# Tuning a minibinder against an archaeal DsrE protein

The target is a DsrE family protein from a Euryarchaeota archaeon, or possibly one domain of it.

Target sequence: MAKALFLILTGKENAARADLGLISASRSVERKRYDDLKVVFFGASEEYITELSGPALDAFKILYNAGAVDSACIAVAERLGKKEKLESMGIKLLPSGERIAHYVNDGYQVISF

Starting design, a 66-residue helical minibinder: SADQIEIIEAIIEDMKEQIEELKAKGDDPEAQEMVQELLEQLQEMEAELKARKKKEGKKKKKKKEE

Structure prediction before any mutation:
């Protein structure tokens, strides 16, 4: 089975896509579709996930509790002024370029939202 | 690769389910906008799936001829 990296880039500007990424990732974890699944938030998604409600929030909680949430980009979080909020949610702030390279080098299939 | 095809197929299934859930909200303008956006993205992903399946078929044919 594959290893998947779900890279969620979009936020309010394309909420349908951001929600799809969260919901599909959570379903994939629950149904054990892959050998491993990790989520990296990189871009507008980093503000959007601080404002989740409904099914998207439920999906995020599933991913978080499963240990699937790798990180959000520290540079973007600082630029958006969301560093402290994201940390309070338990999300690690790391350099996304290095995290993506780590997973690519470890054989993960990348799909972006 | 076959792994990428599997992942894309699963996402397409999830996208179709999400579209149906949003349509069930009836005339909600926000839900209707999200449906339209997902339908456009679904079309793009189905085209990508078809292209990847075609490439994967060519790889299998090429390997068999060797």
């Amino acid at each position: 089975m594959a290893k998947a990296l779900f890279l969620i880039l979009t936020g309010k500007e394309n909420a349908a896509r951001a929600d799809l990424g969260l919901i599909s990732a959570s379903r994939s974890v629950e149904r054990k579709r892959y050998d491993d699944l990790k989520v990296v938030f990189f871009g507008a998604s980093e503000e959007y996930i601080t404002e989740l409600s409904g099914p998207a929030l439920d999906a995020f909680k599933i991913l978080y509790n499963a240990g699937a949430v790798d990180s959000a980009c520290i540079a973007v979080a600082e630029r958006l002024g969301k560093k402290e909020k994201l940390e309070s949610m338990g999300i690690k702030l790391l350099p996304s370029g290095e995290r993506i390279a780590h997973y690519v080098n470890d054989g993960y299939q990348v799909i972006s939202f | 690769s076959a792994d990428q095809i599997e992942i894309i197929e699963a996402i397409i299934e999830d996208m179709k389910e999400q579209i149906e859930e949003l349509k069930a909200k009836g005339d909600d303008p926000e839900a209707q906008e999200m449906v339209q956006e997902l339908l456009e993205q679904l079309q793009e992903m189905e085209a990508e799936l078809k292209a990847r399946k075609k490439k994967e078929g060519k790889k299998k044919k090429k390997k068999k001829e060797e």

The target's site combines a helical stretch, including Ala16, Arg17, Leu20, Ser24 and Arg27, with strand residues such as Phe6, Gln109, Ile111 and Phe113. Its loops contribute Ala2, Asn14, Arg33 and Tyr34.

Each variant adds binder mutations to the running best, initially the starting design, and is compared with it. All structures and effects come from comparing computer-predicted interfaces, and none is measured.

## Variant 1

We begin with glutamine 4 to threonine, in the binder's first helix. The glutamine lies against the target's Gln109 and hydrogen-bonds to it.

The variant is predicted to bind more weakly. Threonine keeps the hydrogen bond, and binder Ser1 adds one to Gln109, but the packing disappears, suggesting that side-chain length matters here.

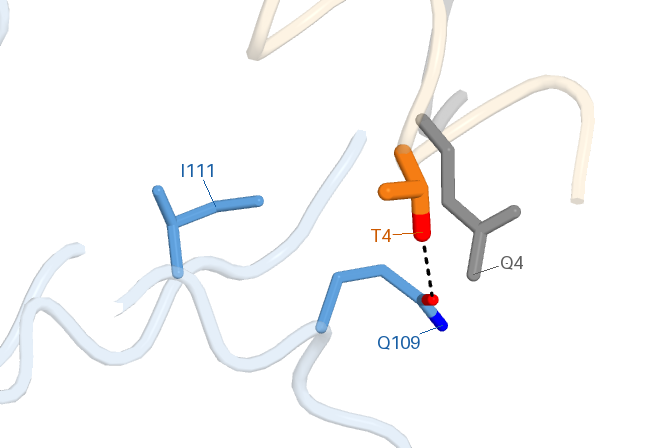
Glutamine 4 to threonine near target Gln109 and Ile111, with the old side chain gray, the new one orange and target residues blue. Here and below, any dashes link polar atoms that lie close in one sampled model; the text counts only contacts that most of the models share.

## Variant 2

Glutamine 4 to serine comes with leucine 38 to methionine. The glutamine contacts target Gln109, while the leucine, in the second helix, rests on target Ala16.

The pair is computed to be strongly unfavorable, and the binder cannot be reliably placed. Serine may be too short, but either mutation could be responsible.

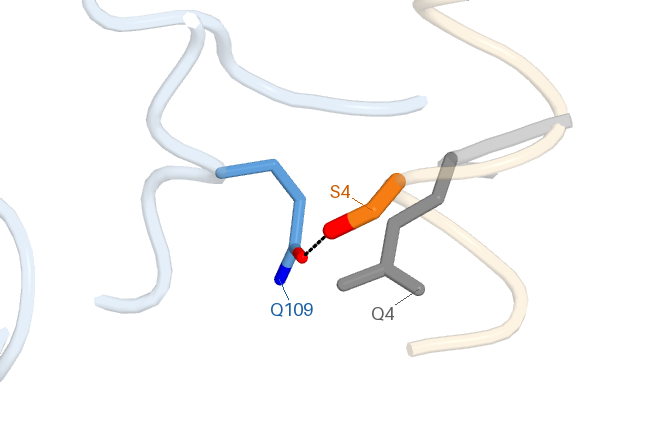
Glutamine 4 to serine beside target Gln109.

## Variant 3

Serine 1 to threonine alters the binder's tip, which only grazes target Gln109.

The modelled interaction gets weaker. Threonine makes the same faint contact, so the interface offers no explanation.

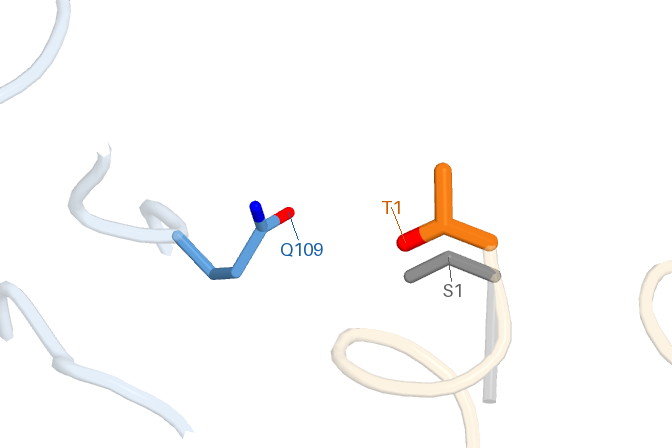
Serine 1 to threonine near target Gln109.

## Variant 4

Glutamate 21 to isoleucine replaces a first-helix residue that forms a salt bridge with target Arg27.

This variant is predicted to bind more tightly and becomes the running best. Isoleucine makes no lasting contact with the target, leaving the gain unexplained. The bridge may be dispensable because binder Asp14 and Glu17 also pair with Arg27.

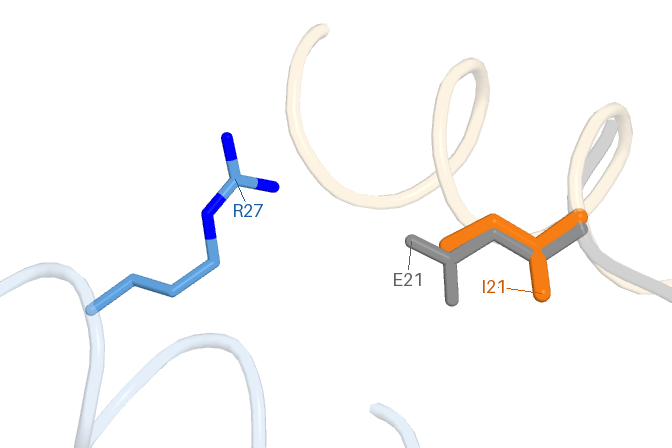
Glutamate 21 to isoleucine near target Arg27.

## Variant 5

Isoleucine 7 to asparagine changes a first-helix residue nestled among the target's Ala2, Tyr34, Gln109 and Ile111.

The modelled interaction gets much weaker. The binder shifts, and asparagine only brushes target Gln109 and Val110. Binder Gln4 loses its hydrogen bond, Asp14 its bridge to target Arg27, and Met34 its contact with target Ala16. A polar amide probably cannot anchor the helix in this largely nonpolar pocket.

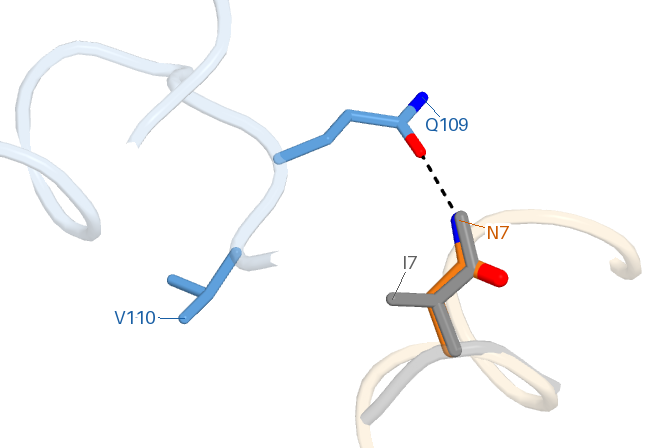
Isoleucine 7 to asparagine near target Gln109 and Val110, with the old binder laid onto the new pose.

## Variant 6

Isoleucine 7 to leucine puts an isomer into the same pocket.

The swap is computed to be unfavorable. Leucine still meets target Tyr34, Gln109 and Ile111 but misses Ala2. The pocket seems to care about where the side chain branches, as well as its hydrophobicity.

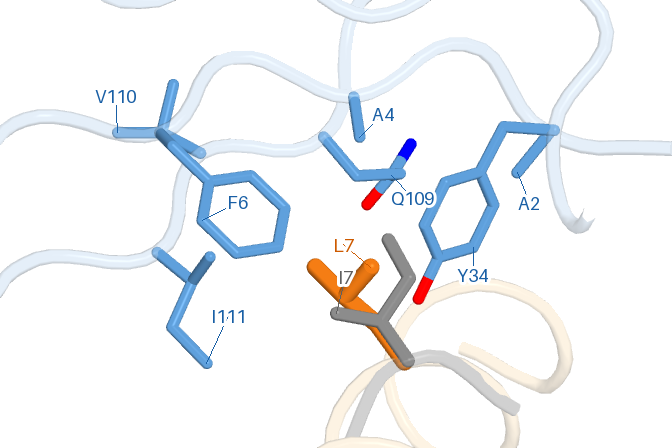
Isoleucine 7 to leucine among target Ala2, Tyr34, Gln109 and Ile111.

## Variant 7

Isoleucine 7 to leucine returns alongside glutamine 41 to methionine. That second-helix glutamine hydrogen-bonds to target Asn14 and Arg17 and leans on the arginine.

Predicted binding is about unchanged, and the running best stays. Leucine again misses target Ala2, while methionine gives up the hydrogen bonds and touches target Arg17, Leu20 and Phe113. Since leucine alone was computed to be unfavorable, methionine's nonpolar contacts appear to compensate.

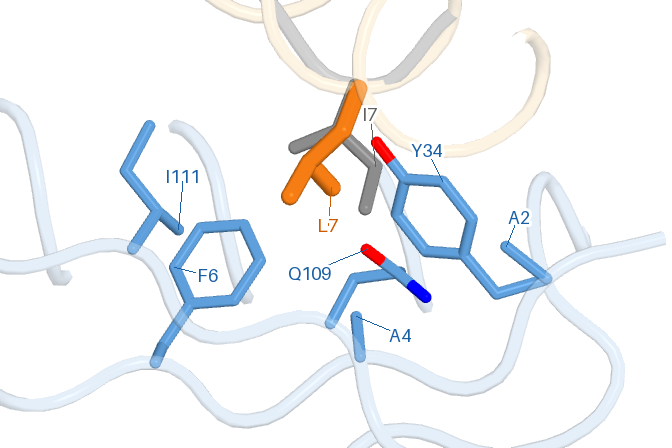
Isoleucine 7 to leucine, from the double mutant, among target Ala2, Tyr34, Gln109 and Ile111.

## Variant 8

Isoleucine 11 to phenylalanine enlarges a first-helix residue seated on target Ile111 and Phe113.

The variant is predicted to bind far more weakly, with no dependable binding arrangement. A rigid ring may be too bulky for this hydrophobic patch.

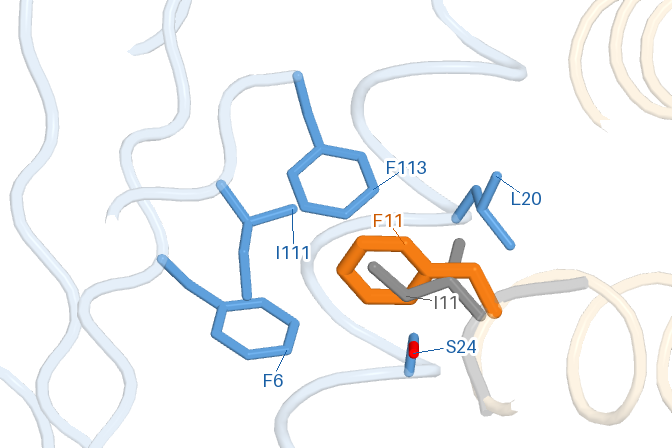
Isoleucine 11 to phenylalanine near target Phe6, Leu20, Ile111 and Phe113.

## Variant 9

Serine 1 to glutamine is paired with glutamine 18 to aspartate, in the first helix. The original residues skim target Gln109 and Ile23, respectively.

Together they are computed to be highly unfavorable, and the binder's position becomes uncertain. Aspartate tends to destabilize helices and would put a charge near a nonpolar residue, but the two effects cannot be separated.

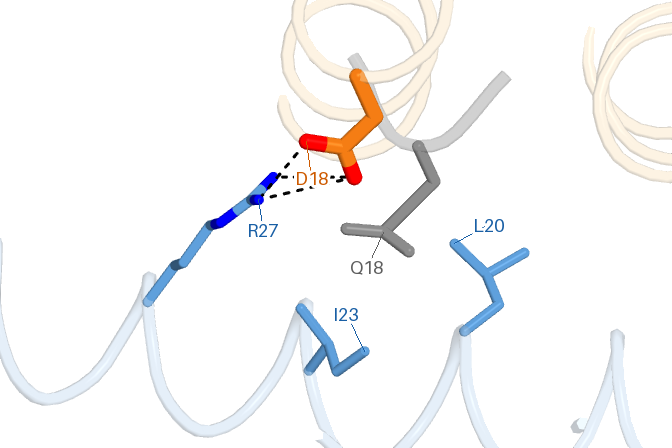
Glutamine 18 to aspartate near target Leu20, Ile23 and Arg27.

## Variant 10

Glutamine 4 to methionine revisits the residue that lies along target Gln109 and hydrogen-bonds to it.

The modelled interaction gets stronger, making this the running best. Methionine keeps the packing without the hydrogen bond, the reverse of threonine, so a long side chain probably matters more than a polar one. Elsewhere, binder Ile7 reaches target Ala4, and binder Gln41 loses its hydrogen bond to target Arg17.

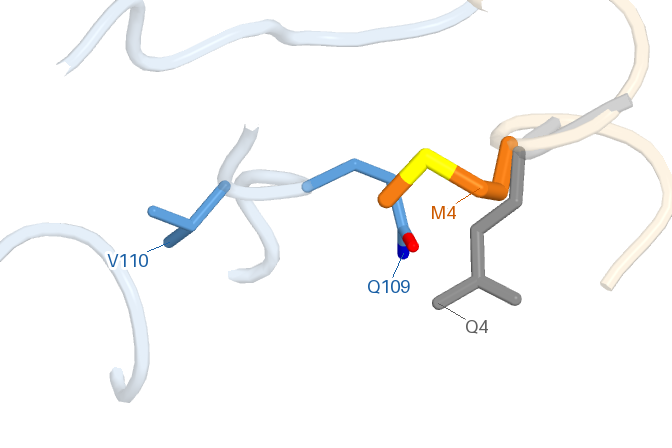
Glutamine 4 to methionine beside target Gln109 and Val110.

## Variant 11

Methionine 45 to phenylalanine changes a second-helix residue in marginal contact with target Ile111.

The mutation is computed to be roughly neutral and is not kept. The ring only grazes target Arg17, Ile111 and Phe113, probably too lightly to matter.

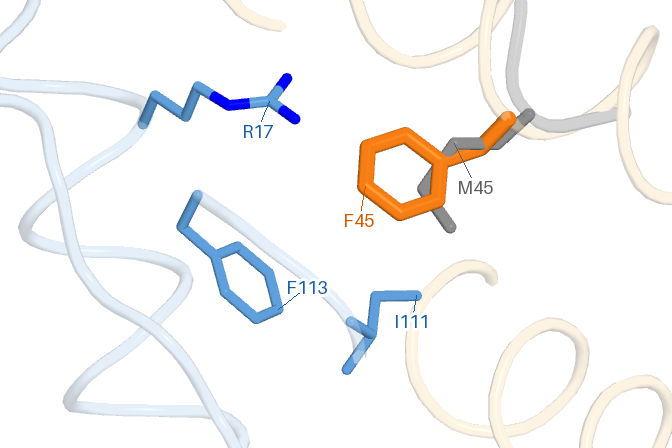
Methionine 45 to phenylalanine near target Arg17, Ile111 and Phe113.

## Variant 12

Aspartate 3 to glutamate lengthens an acidic first-helix residue that sits against target Ala2 and Gln109.

The modelled interaction holds about level, so the running best stands. Glutamate retains those contacts and adds a hydrogen bond to Gln109, which may be worth little where water can compete.

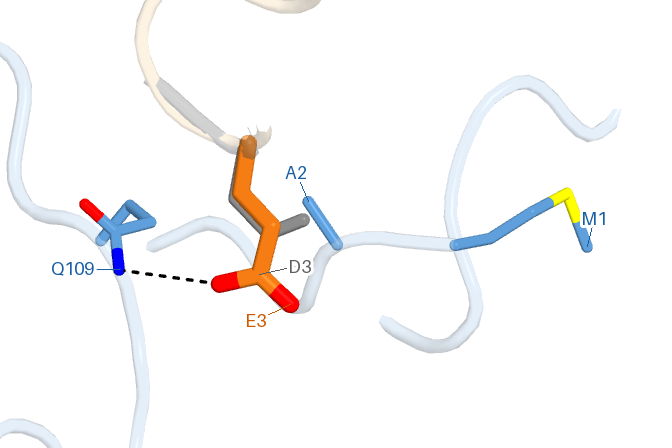
Aspartate 3 to glutamate beside target Met1, Ala2 and Gln109.

## Variant 13

Serine 1 to leucine makes the binder's tip, just within reach of target Gln109, hydrophobic.

The variant is predicted to bind more weakly. Leucine finds no stable partner, and binder Ile7 loses touch with target Ala4. Given the threonine result too, this end may prefer a small polar residue.

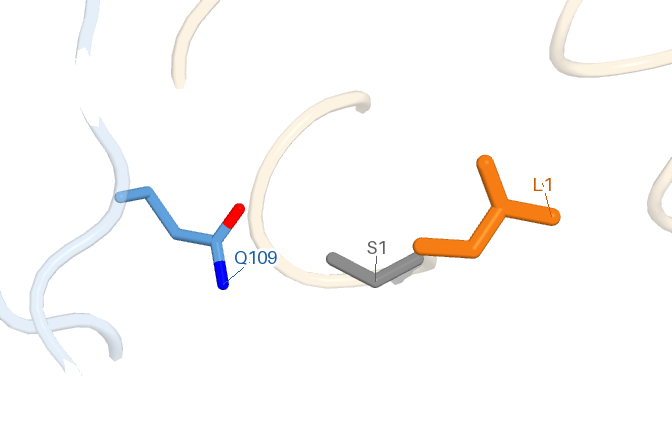
Serine 1 to leucine near target Gln109.

## Variant 14

Glutamate 6 to phenylalanine and aspartate 14 to lysine both fall in the first helix. The glutamate brushes target Met1, Ala2, Arg33 and Tyr34. The aspartate hydrogen-bonds to target Ser24 and forms salt bridges with Arg27 and Arg33.

The modelled interaction weakens sharply, and no trustworthy complex emerges. Repulsion between lysine and the arginines is plausible, though phenylalanine may contribute.

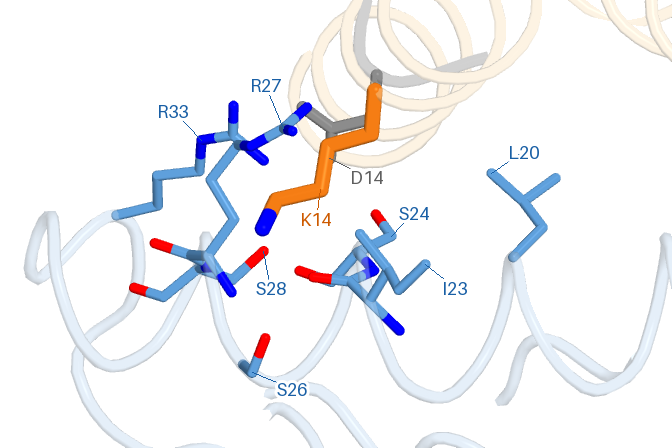
Aspartate 14 to lysine near target Ser24, Arg27 and Arg33, with the variant laid onto the earlier design's pose.

## Variant 15

Aspartate 14 to threonine removes the charge facing target Ser24, Arg27 and Arg33.

This is computed to be very unfavorable. Threonine rests against target Ile23 and Ser24 without the hydrogen bond or salt bridges, and binder Leu38 leaves target Leu20. Binder Glu13 pairs with target Arg33, and binder Gln41 bonds to target Arg17 again, but these do not make up the loss. A carboxylate at position 14 seems central.

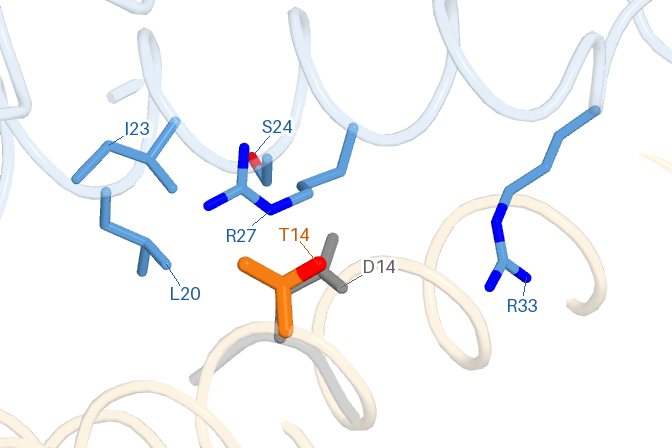
Aspartate 14 to threonine among target Ile23, Ser24, Arg27 and Arg33.

## Variant 16

Glutamate 6 to methionine accompanies methionine 15 to threonine, also in the first helix. The glutamate skirts target Met1, Ala2, Arg33 and Tyr34, while Met15 contacts target Leu20.

Predicted binding hardly moves, and neither mutation is kept. The new methionine settles against target Ala2 and Tyr34, threonine still meets Leu20, and binder Ile7 loses target Ala4. Gains and losses may cancel.

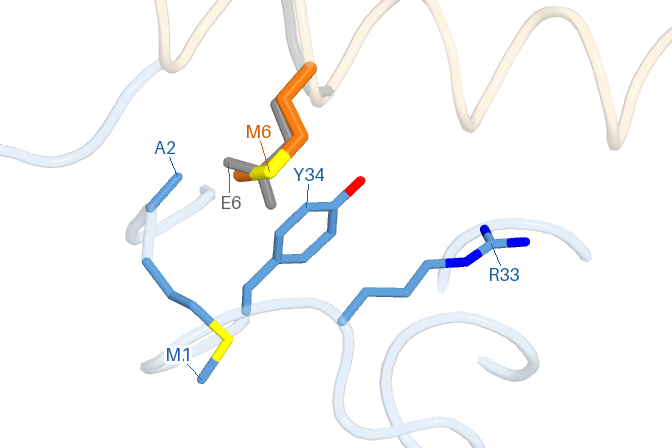
Glutamate 6 to methionine near target Met1, Ala2, Arg33 and Tyr34.

## Variant 17

Aspartate 3 to glutamate is combined with glutamine 41 to leucine. The aspartate touches target Ala2 and Gln109, and the glutamine lies against target Arg17.

The variant is predicted to bind more tightly and becomes the running best. Both new residues keep those partners, and binder Glu37 now contacts target Asn14. Glutamate alone made little difference, so leucine is the likelier contributor. Like methionine earlier, it may suit the hydrocarbon stretch of the arginine's side chain.

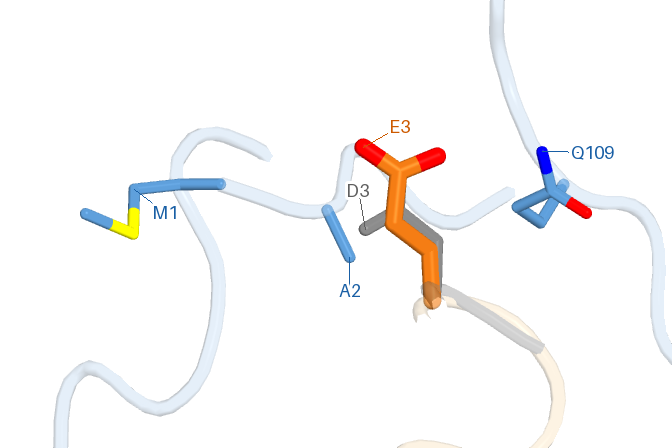
Aspartate 3 to glutamate, from the double mutant, beside target Met1, Ala2 and Gln109.

## What this target wants

The best design overall is variant 17, carrying aspartate 3 to glutamate, glutamine 4 to methionine, glutamate 21 to isoleucine and glutamine 41 to leucine. It is predicted to bind far more tightly than the starting design, with a confidently modelled interface.

Final sequence: SAEMIEIIEAIIEDMKEQIEILKAKGDDPEAQEMVQELLELLQEMEAELKARKKKEGKKKKKKKEE

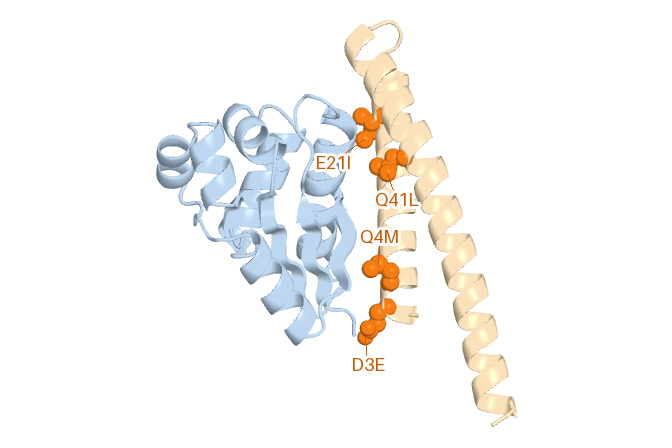
The final complex, with the target pale blue, the binder pale orange and side chains that differ from the start as orange spheres.

The predictions favor a first helix anchored by isoleucines 7 and 11, the former beside target Tyr34 and Ile111, the latter on target Phe6, Ile111 and Phe113. They also favor aspartate at binder position 14, engaging target Ser24, Arg27 and Arg33.

Around those anchors, they favor methionine at binder position 4 against target Gln109, and probably a nonpolar residue at 41 against target Arg17. Isoleucine is preferred to glutamate at 21, for reasons the contacts leave open, while position 3 accepts either acid.

The predictions argue against asparagine or leucine at 7, phenylalanine at 11, losing the negative charge at 14, shortening the side chain at 4, and enlarging serine 1.